The target was a tRNA-specific adenosine deaminase from a Clostridiales bacterium.

Target sequence: MTDDITDEEKDIFFMKEALKEAKKSYKKDEVPVGAVLVKEGKIVARGHNNKENKNNPLGHAEIIAINKYCKKYNTWRLNDVTMYVTLEPCLMCSSILQQVRIARTVIAANDPKTGAMGSIININDIKSNHKICIEKGILLEESEELLKTFFKRLRDEKKRKKENI

Starting nanobody, numbered sequentially along the chain: EVQLVESGGGLVQPGGSLTLSCAASGFTVSDAAMAWYRQAPGKKRELVAGIRLSGSTYYADSVKGRFTISRDNAKNSVYLQMNSLRAEDTAVYYCAALYLDKEIGYLNLYWGQGTLVTVSS

Predicted structure:
């Protein structure tokens, strides 16, 4: 059988689900970051950014998804799991992904300010007993557009409040 | 559940034309990556043409310029227009769909039963 449906096409399906999670954060006035965990072709956990509304500095999409997986499957190891995340993980989230021994992380948009999977640092360059397979650029433009739209909305809300004063 | 039903196969002379249809049920074709494959006797199943989830199309080199894949969302169907047919195009043609079932979270590849195309004098 000729294999003409590529791993990239499969990754696009799952990144679209991560973008749906990001849109849930958008609707809550949170920075729109979403994540899904996939094992053996199945979505096994989802998360979206929820830091401001919960006053929780750990309220990152990645951490929420990992916690849901670990509770559901009574484990702390994600050896055979792929994370799809709409924005490059920061150092906090990248360190957790390394600790849980994530197999693979697929990223839509880079984060030049805080990203720790190739932007400000690469977590794989830090000496450890686990290396993560990192893939970038899946649905990059869609993720960037969602973030741009979010920050435009915040600016427009600021302008509207000034006009009402 | 998910079903793909091909139709439009038959006997045609070299240089002729044929249109294959694939009617989908259990999902919306715009939510899937759709493709046509073919299998000639004694050969492996091979890609003919596909439509990505983005809507972009792609073709095997052996059919470029002769075959056109298209999608009709209103009829929930995918088509393969085959022109300038040759003897080597003789095969069973299969519709395939890569589709994520959102309720169960599985990404699966689905196949139709196939339709025979014979190109012969």
């Amino acid at each position: 059988m000729t294999d003409d449906i590529t791993d990239e096409e499969k990754d696009i399906f799952f990144m679209k689900e991560a973008l749906k999670e990001a849109k849930k954060s958008y609707k809550k006035d949170e920075v729109p970051v979403g994540a899904v965990l996939v094992k053996e072709g199945k979505i096994v956990a989802r998360g979206h950014n929820n830091k401001e509304n919960k006053n929780n500095p750990l309220g990152h999409a990645e951490i929420i998804a990992i916690n849901k997986y670990c509770k559901k499957y009574n484990t702390w190891r994600l050896n055979d799991v792929t994370m799809y995340v709409t924005l490059e993980p920061c150092l906090m989230c990248s360190s957790i992904l390394q600790q849980v021994r994530i197999a693979r992380t697929v990223i839509a948009a880079n984060d030049p300010k805080t990203g720790a999977m190739g932007s400000i640092i690469n977590i794989n360059d830090i000496k450890s007993n686990h290396k993560i397979c990192i893939e970038k650029g899946i649905l990059l433009e869609e993720s960037e557009e969602l973030l741009k739209t979010f920050f435009k909305r915040l600016r427009d809300e600021k302008k509207r409040k000034k006009e009402n004063i | 559940e998910v079903q793909l039903v091909e139709s439009g196969g038959g006997l045609v002379q070299p240089g002729g034309s044929l249109t294959l249809s694939c009617a989908a049920s259990g999902f919306t074709v715009s939510d899937a990556a759709m493709a046509w494959y073919r299998q000639a006797p004694g050969k492996k199943r091979e890609l003919v043409a596909g439509i990505r989830l983005s809507g972009s199309t792609y073709y095997a080199d052996s059919v470029k310029g002769r075959f056109t894949i298209s999608r009709d969302n209103a009829k929930n169907s995918v088509y393969l227009q085959m022109n300038s047919l040759r003897a080597e195009d003789t095969a069973v043609y299969y519709c395939a769909a890569l589709y994520l079932d959102k309720e169960i979270g599985y990404l699966n590849l689905y196949w139709g039963q196939g339709t025979l195309v014979t190109v012969s004098s």

All structures and binding effects described here were computed, and none was measured.

The first variant, G105V in CDR3 of the nanobody, was predicted to destabilize the complex severely. G105 had formed a backbone-to-backbone hydrogen bond with target I43, whereas the valine variant could not be placed reliably on the target. Valine branches right beside the main chain and may have crowded this close approach. The starting design remained the current lead.

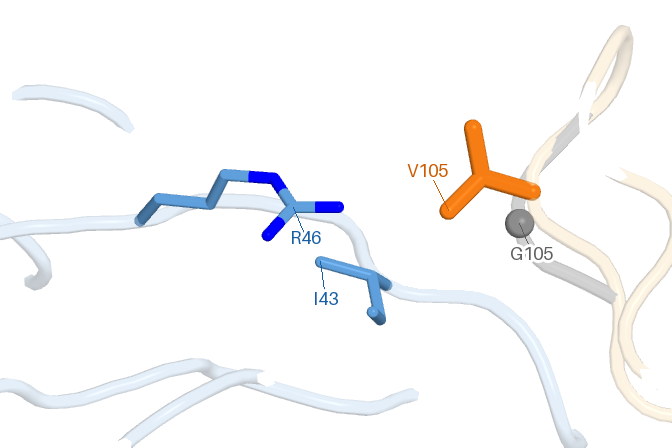
G105V beside target I43 and R46, with the old residue in gray, the new one in orange and target residues in blue. Throughout, dashed lines are the polar contacts of just the one model drawn; the description keeps to bonds found in a majority of the models.

Predicted affinity was far lower for R52I/L107F. In CDR2, R52 had rested against target E9. In CDR3, L107 had nestled among target K10, F13 and F14 while its backbone hydrogen-bonded to that of G41. No convincing binding mode remained. Either the loss of a positive charge near E9 or the extra bulk of phenylalanine could have been responsible.

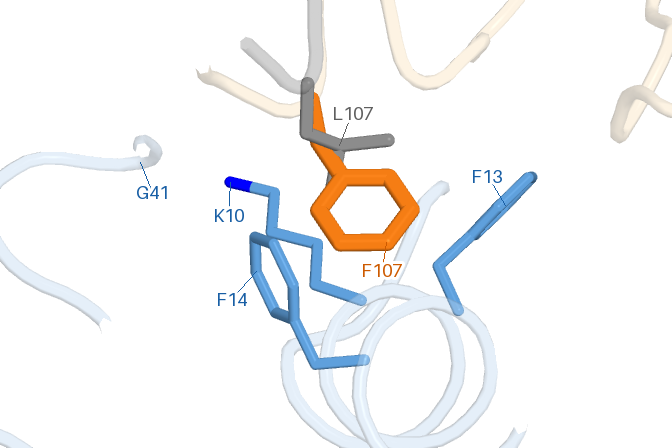
L107F overlaid on the earlier design's pose, with target K10, F13, F14 and G41.

Y99V, in CDR3, was predicted to be highly damaging. The tyrosine had only grazed target F13, yet its replacement left the bound arrangement uncertain. So slight a contact did not explain the loss, and the ring may instead have supported the shape of the loop.

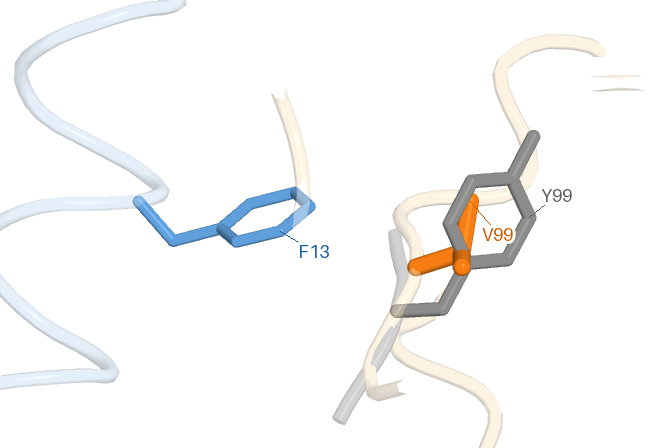
Y99V next to target F13.

The L98F variant was predicted to bind more weakly. L98, in CDR3, had lain against target I5 and F13, and with phenylalanine there the nanobody had no dependable placement. Since both side chains are hydrophobic, the difficulty probably lay in size or shape.

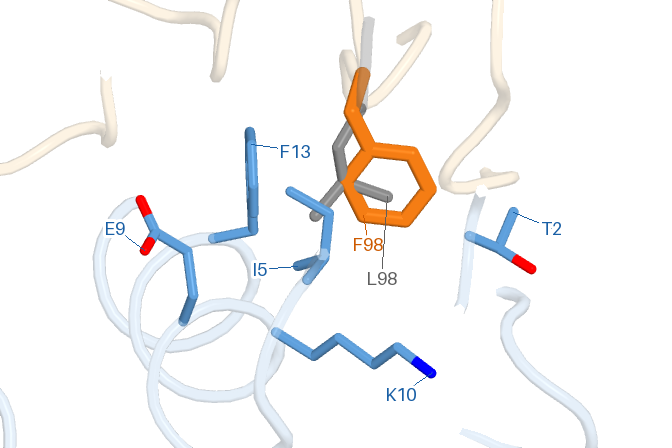
L98F among target T2, I5, E9, K10 and F13.

G105S was predicted to be tolerated, with no clear gain, and was not carried forward. Serine preserved the backbone hydrogen bond to target I43 and added no other contact. The position therefore did not seem to require glycine, which suggested that valine's shape or nonpolar character had been the problem.

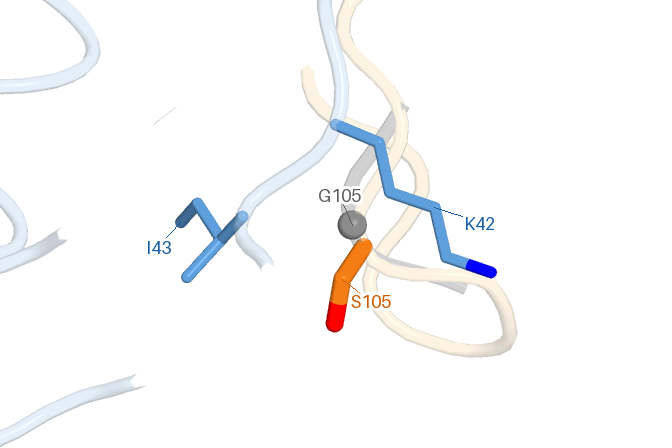
G105S alongside target K42 and I43.

Together, A33G/Y106I were predicted to destabilize the complex greatly. A33, in CDR1, had touched target E9 and F13, while Y106, in CDR3, had covered target G41 and K42. The variant yielded no trustworthy complex. Glycine removed a methyl group and added flexibility, and isoleucine replaced a flat ring with a branched chain, but their effects could not be separated.

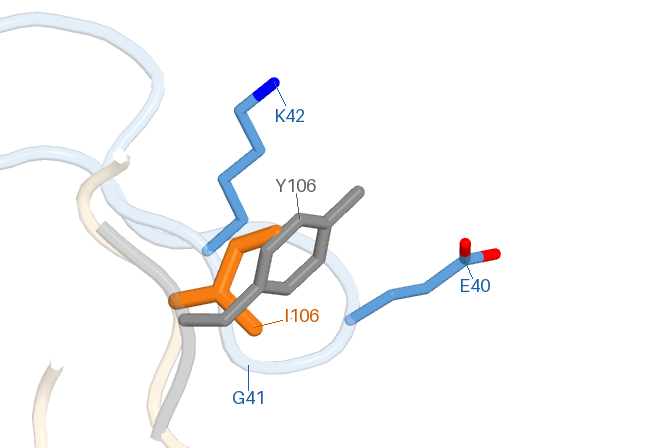
Y106I with target E40, G41 and K42.

A33L/L98Y also gave much lower predicted affinity. Both original residues had contacted target F13, with A33 reaching E9 as well and L98 reaching I5. After the mutations, the nanobody's position was unresolved. Enlarging two side chains around the same target ring may have overfilled the space, although either mutation might have sufficed.

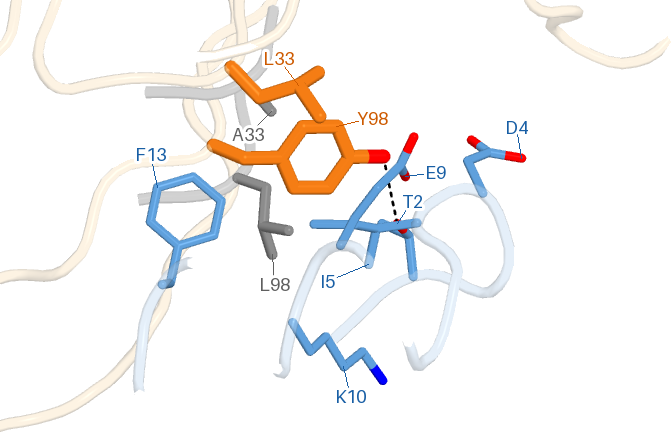
A33L/L98Y with target T2, D4, I5, E9, K10 and F13.

K102A, in CDR3, left predicted affinity essentially unchanged and was not kept. K102 had sat near target K20, bringing two positive charges together, while alanine made no consistent contact. Removing the charge brought no evident benefit, perhaps because flexible lysines can turn away from one another into solvent.

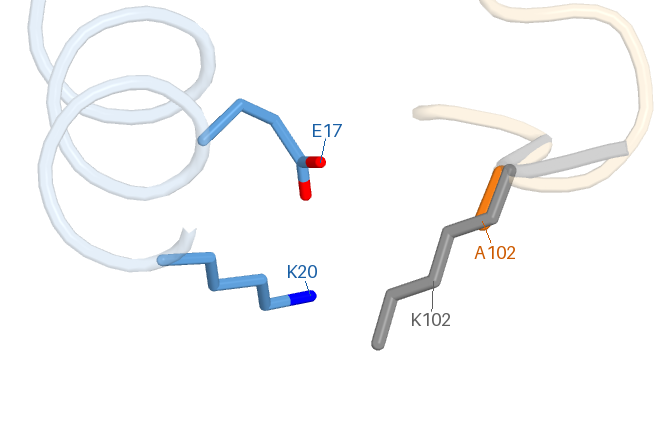
K102A near target E17 and K20.

With L53W in CDR2, the nanobody was predicted to bind far more weakly. L53 had fitted against target F13 and K16 and made a backbone hydrogen bond to target E9. None of these contacts could be established with confidence for tryptophan, whose broad ring system was plausibly too large for the site.

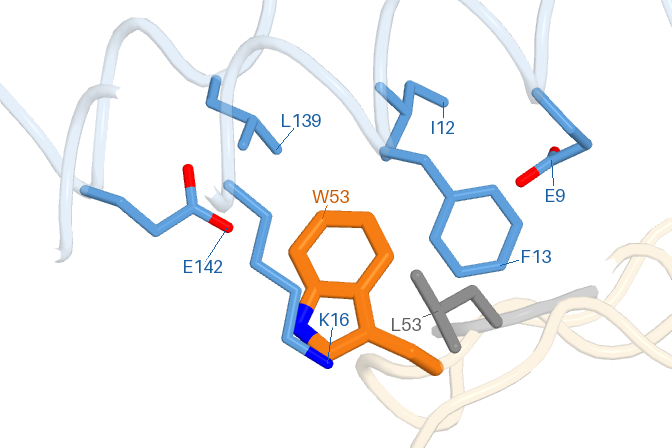
L53W amid target E9, I12, F13, K16, L139 and E142.

The CDR1 mutation A32F was predicted to be very damaging. Alanine had made only glancing contact with target F13, and the variant had no well-defined binding mode. The lost contact alone explained little. A large ring may have obstructed the target's approach or distorted CDR1.

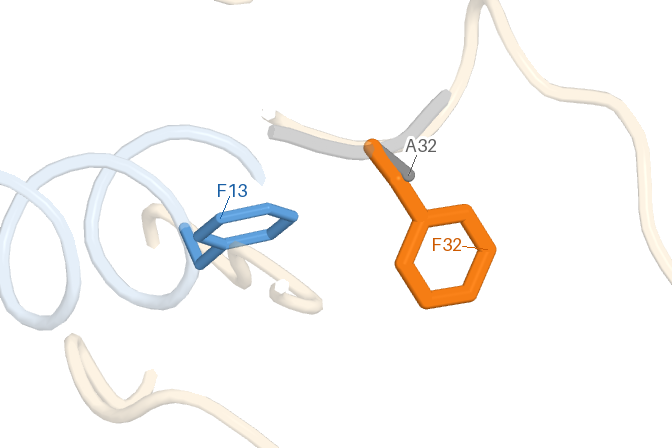
A32F superimposed on the earlier design's pose, beside target F13.

Predicted affinity fell sharply with L98D. Leucine's hydrophobic contacts with target I5 and F13 gave way to a complex that could not be modelled with confidence. Burying a carboxylate between those nonpolar side chains would probably cost it its surrounding water while offering little in return.

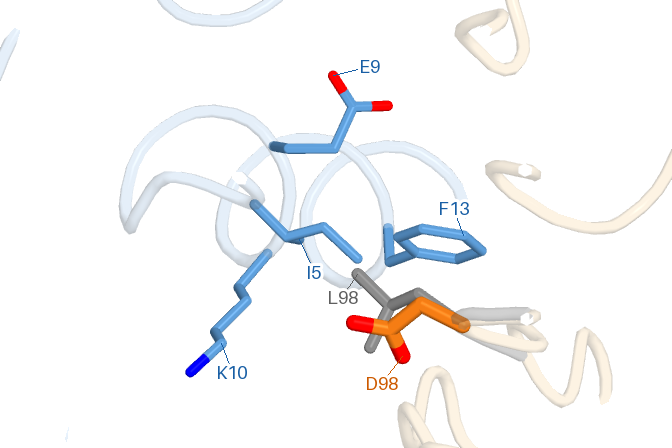
L98D overlaid on the earlier design's pose, with target I5, E9, K10 and F13.

G105N was predicted to stabilize the complex, and this variant became the current lead. Asparagine retained the backbone hydrogen bond to target I43, settled against that residue and added a hydrogen bond to target R46. The comparison with serine and valine suggested why it suited the site: it was polar, reached farther than serine and lacked valine's branch beside the backbone.

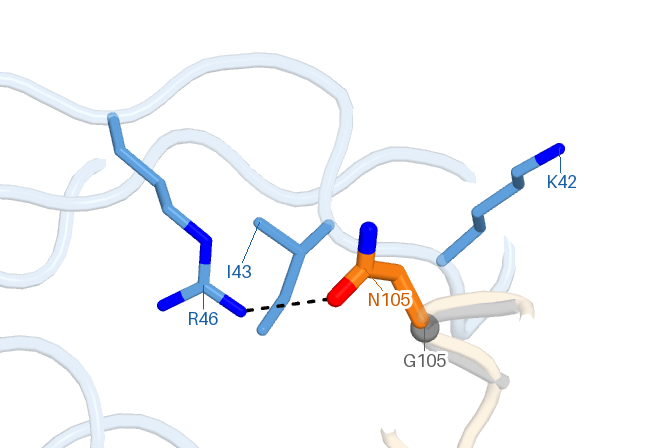
G105N with target K42, I43 and R46.

Added to the G105N lead, K102Y was predicted to be roughly neutral and was not retained. In place of a lysine close to target K20, tyrosine hydrogen-bonded to both E17 and K20 and leaned against E17. These extra contacts did not translate into a predicted gain, possibly because hydrogen bonds between exposed groups largely replace bonds to water.

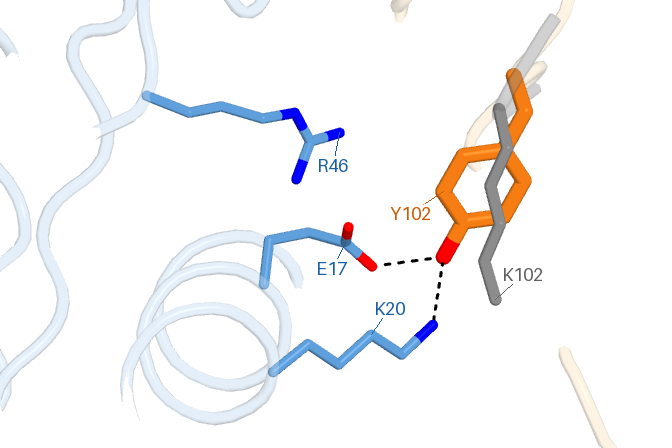
K102Y with target E17, K20 and R46.

The L53Y/L98M variant was predicted to bind much more weakly than the current lead. There, L53 had contacted target F13 and K16, and L98 had contacted target I5, K10 and F13. The double mutation left no credible docked arrangement. Tyrosine may have posed the same problem of bulk as tryptophan at position 53, but methionine was not tested alone and could also have contributed.

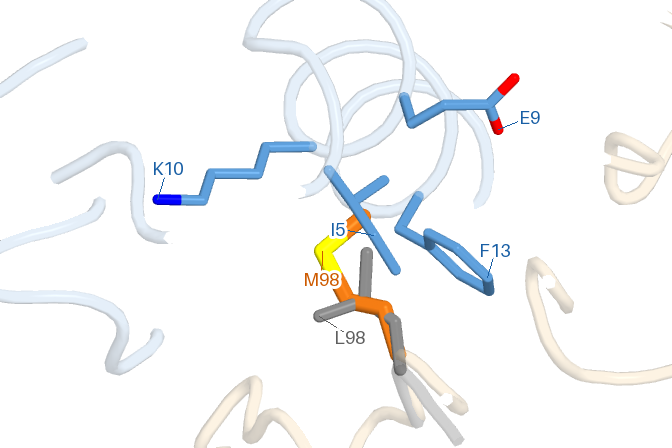
L98M among target I5, E9, K10 and F13.

I104E/Y106R, both in CDR3, was predicted to be advantageous and joined G105N in the current lead. Position 104 only brushed target K42, both before and after. At position 106, tyrosine had lain over target G41 and K42, whereas arginine kept the K42 contact and hydrogen-bonded to the backbone of target E40. It also brought a positive charge close to K42. The new bond may have outweighed that repulsion, or E104 may have softened it, but neither mutation could be credited separately.

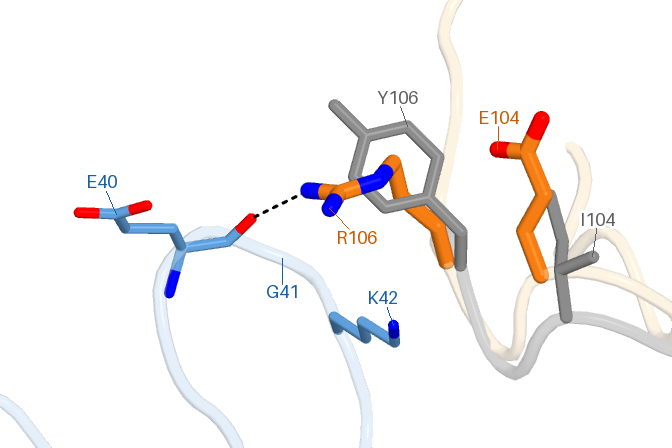
I104E/Y106R beside target E40, G41 and K42.

On this new background, L98V/L107G was predicted to be severely damaging. The two leucines had shared target K10 and F13, with L98 also meeting I5 and L107 also meeting F14 and the backbone of G41. Without them, no reliable interface emerged. Shortening one side chain and removing the other probably hollowed out the hydrophobic center, and glycine may also have loosened the backbone pairing.

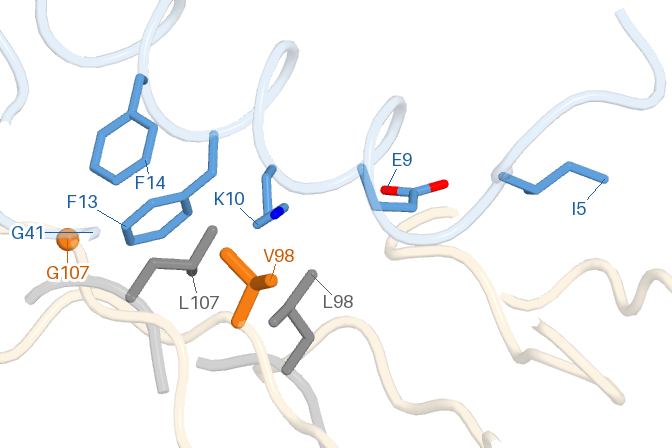
L98V/L107G with target I5, E9, K10, F13, F14 and G41.

The CDR1 pair D31V/A32L lowered predicted affinity substantially. Both original residues had been at the fringe of target F13. L32 now pressed against that ring, V31 made no lasting contact, and the nanobody shifted on the target. Its Y37 gained a hydrogen bond to target D4, and its R52 gained a contact with target I5 and a salt bridge to E8. However, binder A33 and L53 both lost F13, and L53 lost its backbone hydrogen bond to target E9. The new contacts apparently could not compensate for disturbing the fit around F13. A32F had also hinted that position 32 needed to stay small, though D31V could not be excluded here.

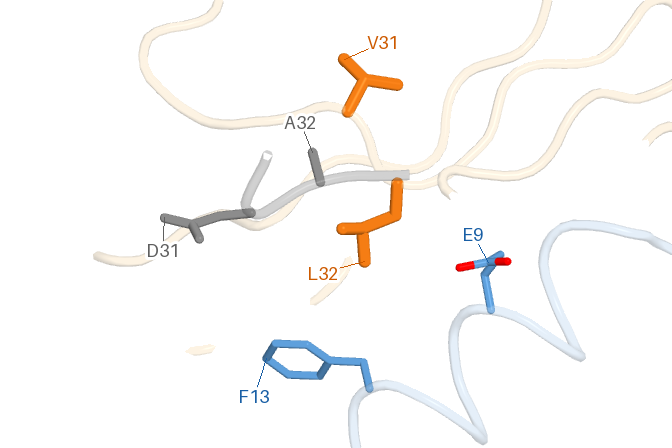
D31V/A32L near target E9 and F13.

The variant carrying L109D in CDR3 was predicted to bind more tightly and became the current lead. Leucine had scarcely reached target I5, whereas aspartate lay against target M1 and T2 and formed hydrogen bonds with T2, including one to its backbone. Binder A35 and Y37 also gained contact with M1, and Y37 hydrogen-bonded to target D4. Meanwhile, target E9 lost its contact with A33 and its hydrogen bond with the L53 backbone. Aspartate seemed to secure the target's N-terminus against the nanobody, a gain that presumably outweighed those losses.

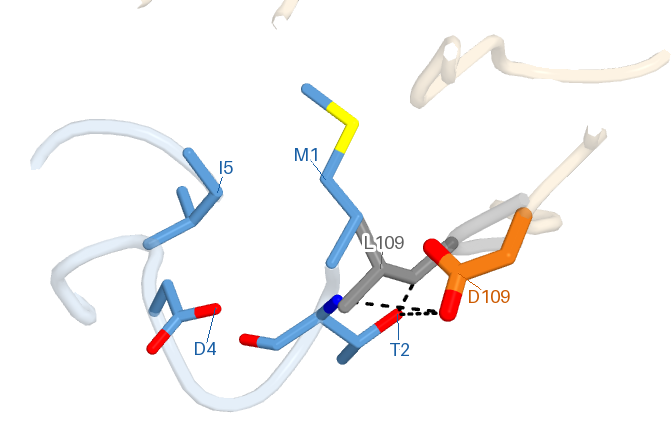
L109D with target M1, T2, D4 and I5.

The best design overall carried I104E/G105N/Y106R/L109D. Its interface was modelled with confidence, and its predicted affinity was far higher than that of the starting nanobody.

Final sequence: EVQLVESGGGLVQPGGSLTLSCAASGFTVSDAAMAWYRQAPGKKRELVAGIRLSGSTYYADSVKGRFTISRDNAKNSVYLQMNSLRAEDTAVYYCAALYLDKEENRLNDYWGQGTLVTVSS

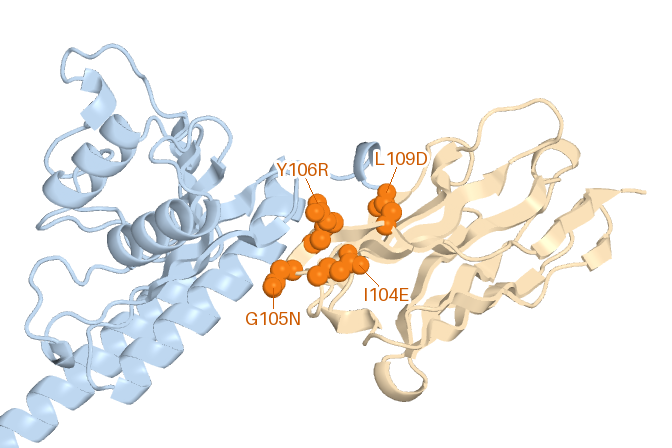
The whole final complex, with the target in pale blue, the nanobody in pale orange and the side chains that differ from the start as orange spheres.

Taken together, the predictions favored a closely fitted aliphatic core around target F13, supplied by binder A33, L53, L98 and L107. Beside it, L100 met target F14 and E17, and R52 formed a salt bridge with target E9. Every variant that altered the core fared worse, although only positions 53 and 98 were changed singly. Backbone hydrogen bonds from binder positions 105 and 107 to target I43 and G41 were present in both the starting and final designs.

The predicted gains came from polar side chains around that core: asparagine at 105 to reach target R46, arginine at 106 together with glutamate at 104 near target E40 and K42, and aspartate at 109 to engage target T2. In the final model, target M1 was cradled by binder A35, Y37, A96, L98, D109 and W111. Position 102 accepted lysine, alanine or tyrosine with little difference.

The predictions argued against aromatic bulk at binder positions 32, 53 and 98, a negative charge at 98, and valine at 99 or 105. Additional contacts appeared worthwhile only when the fit around target F13 was preserved.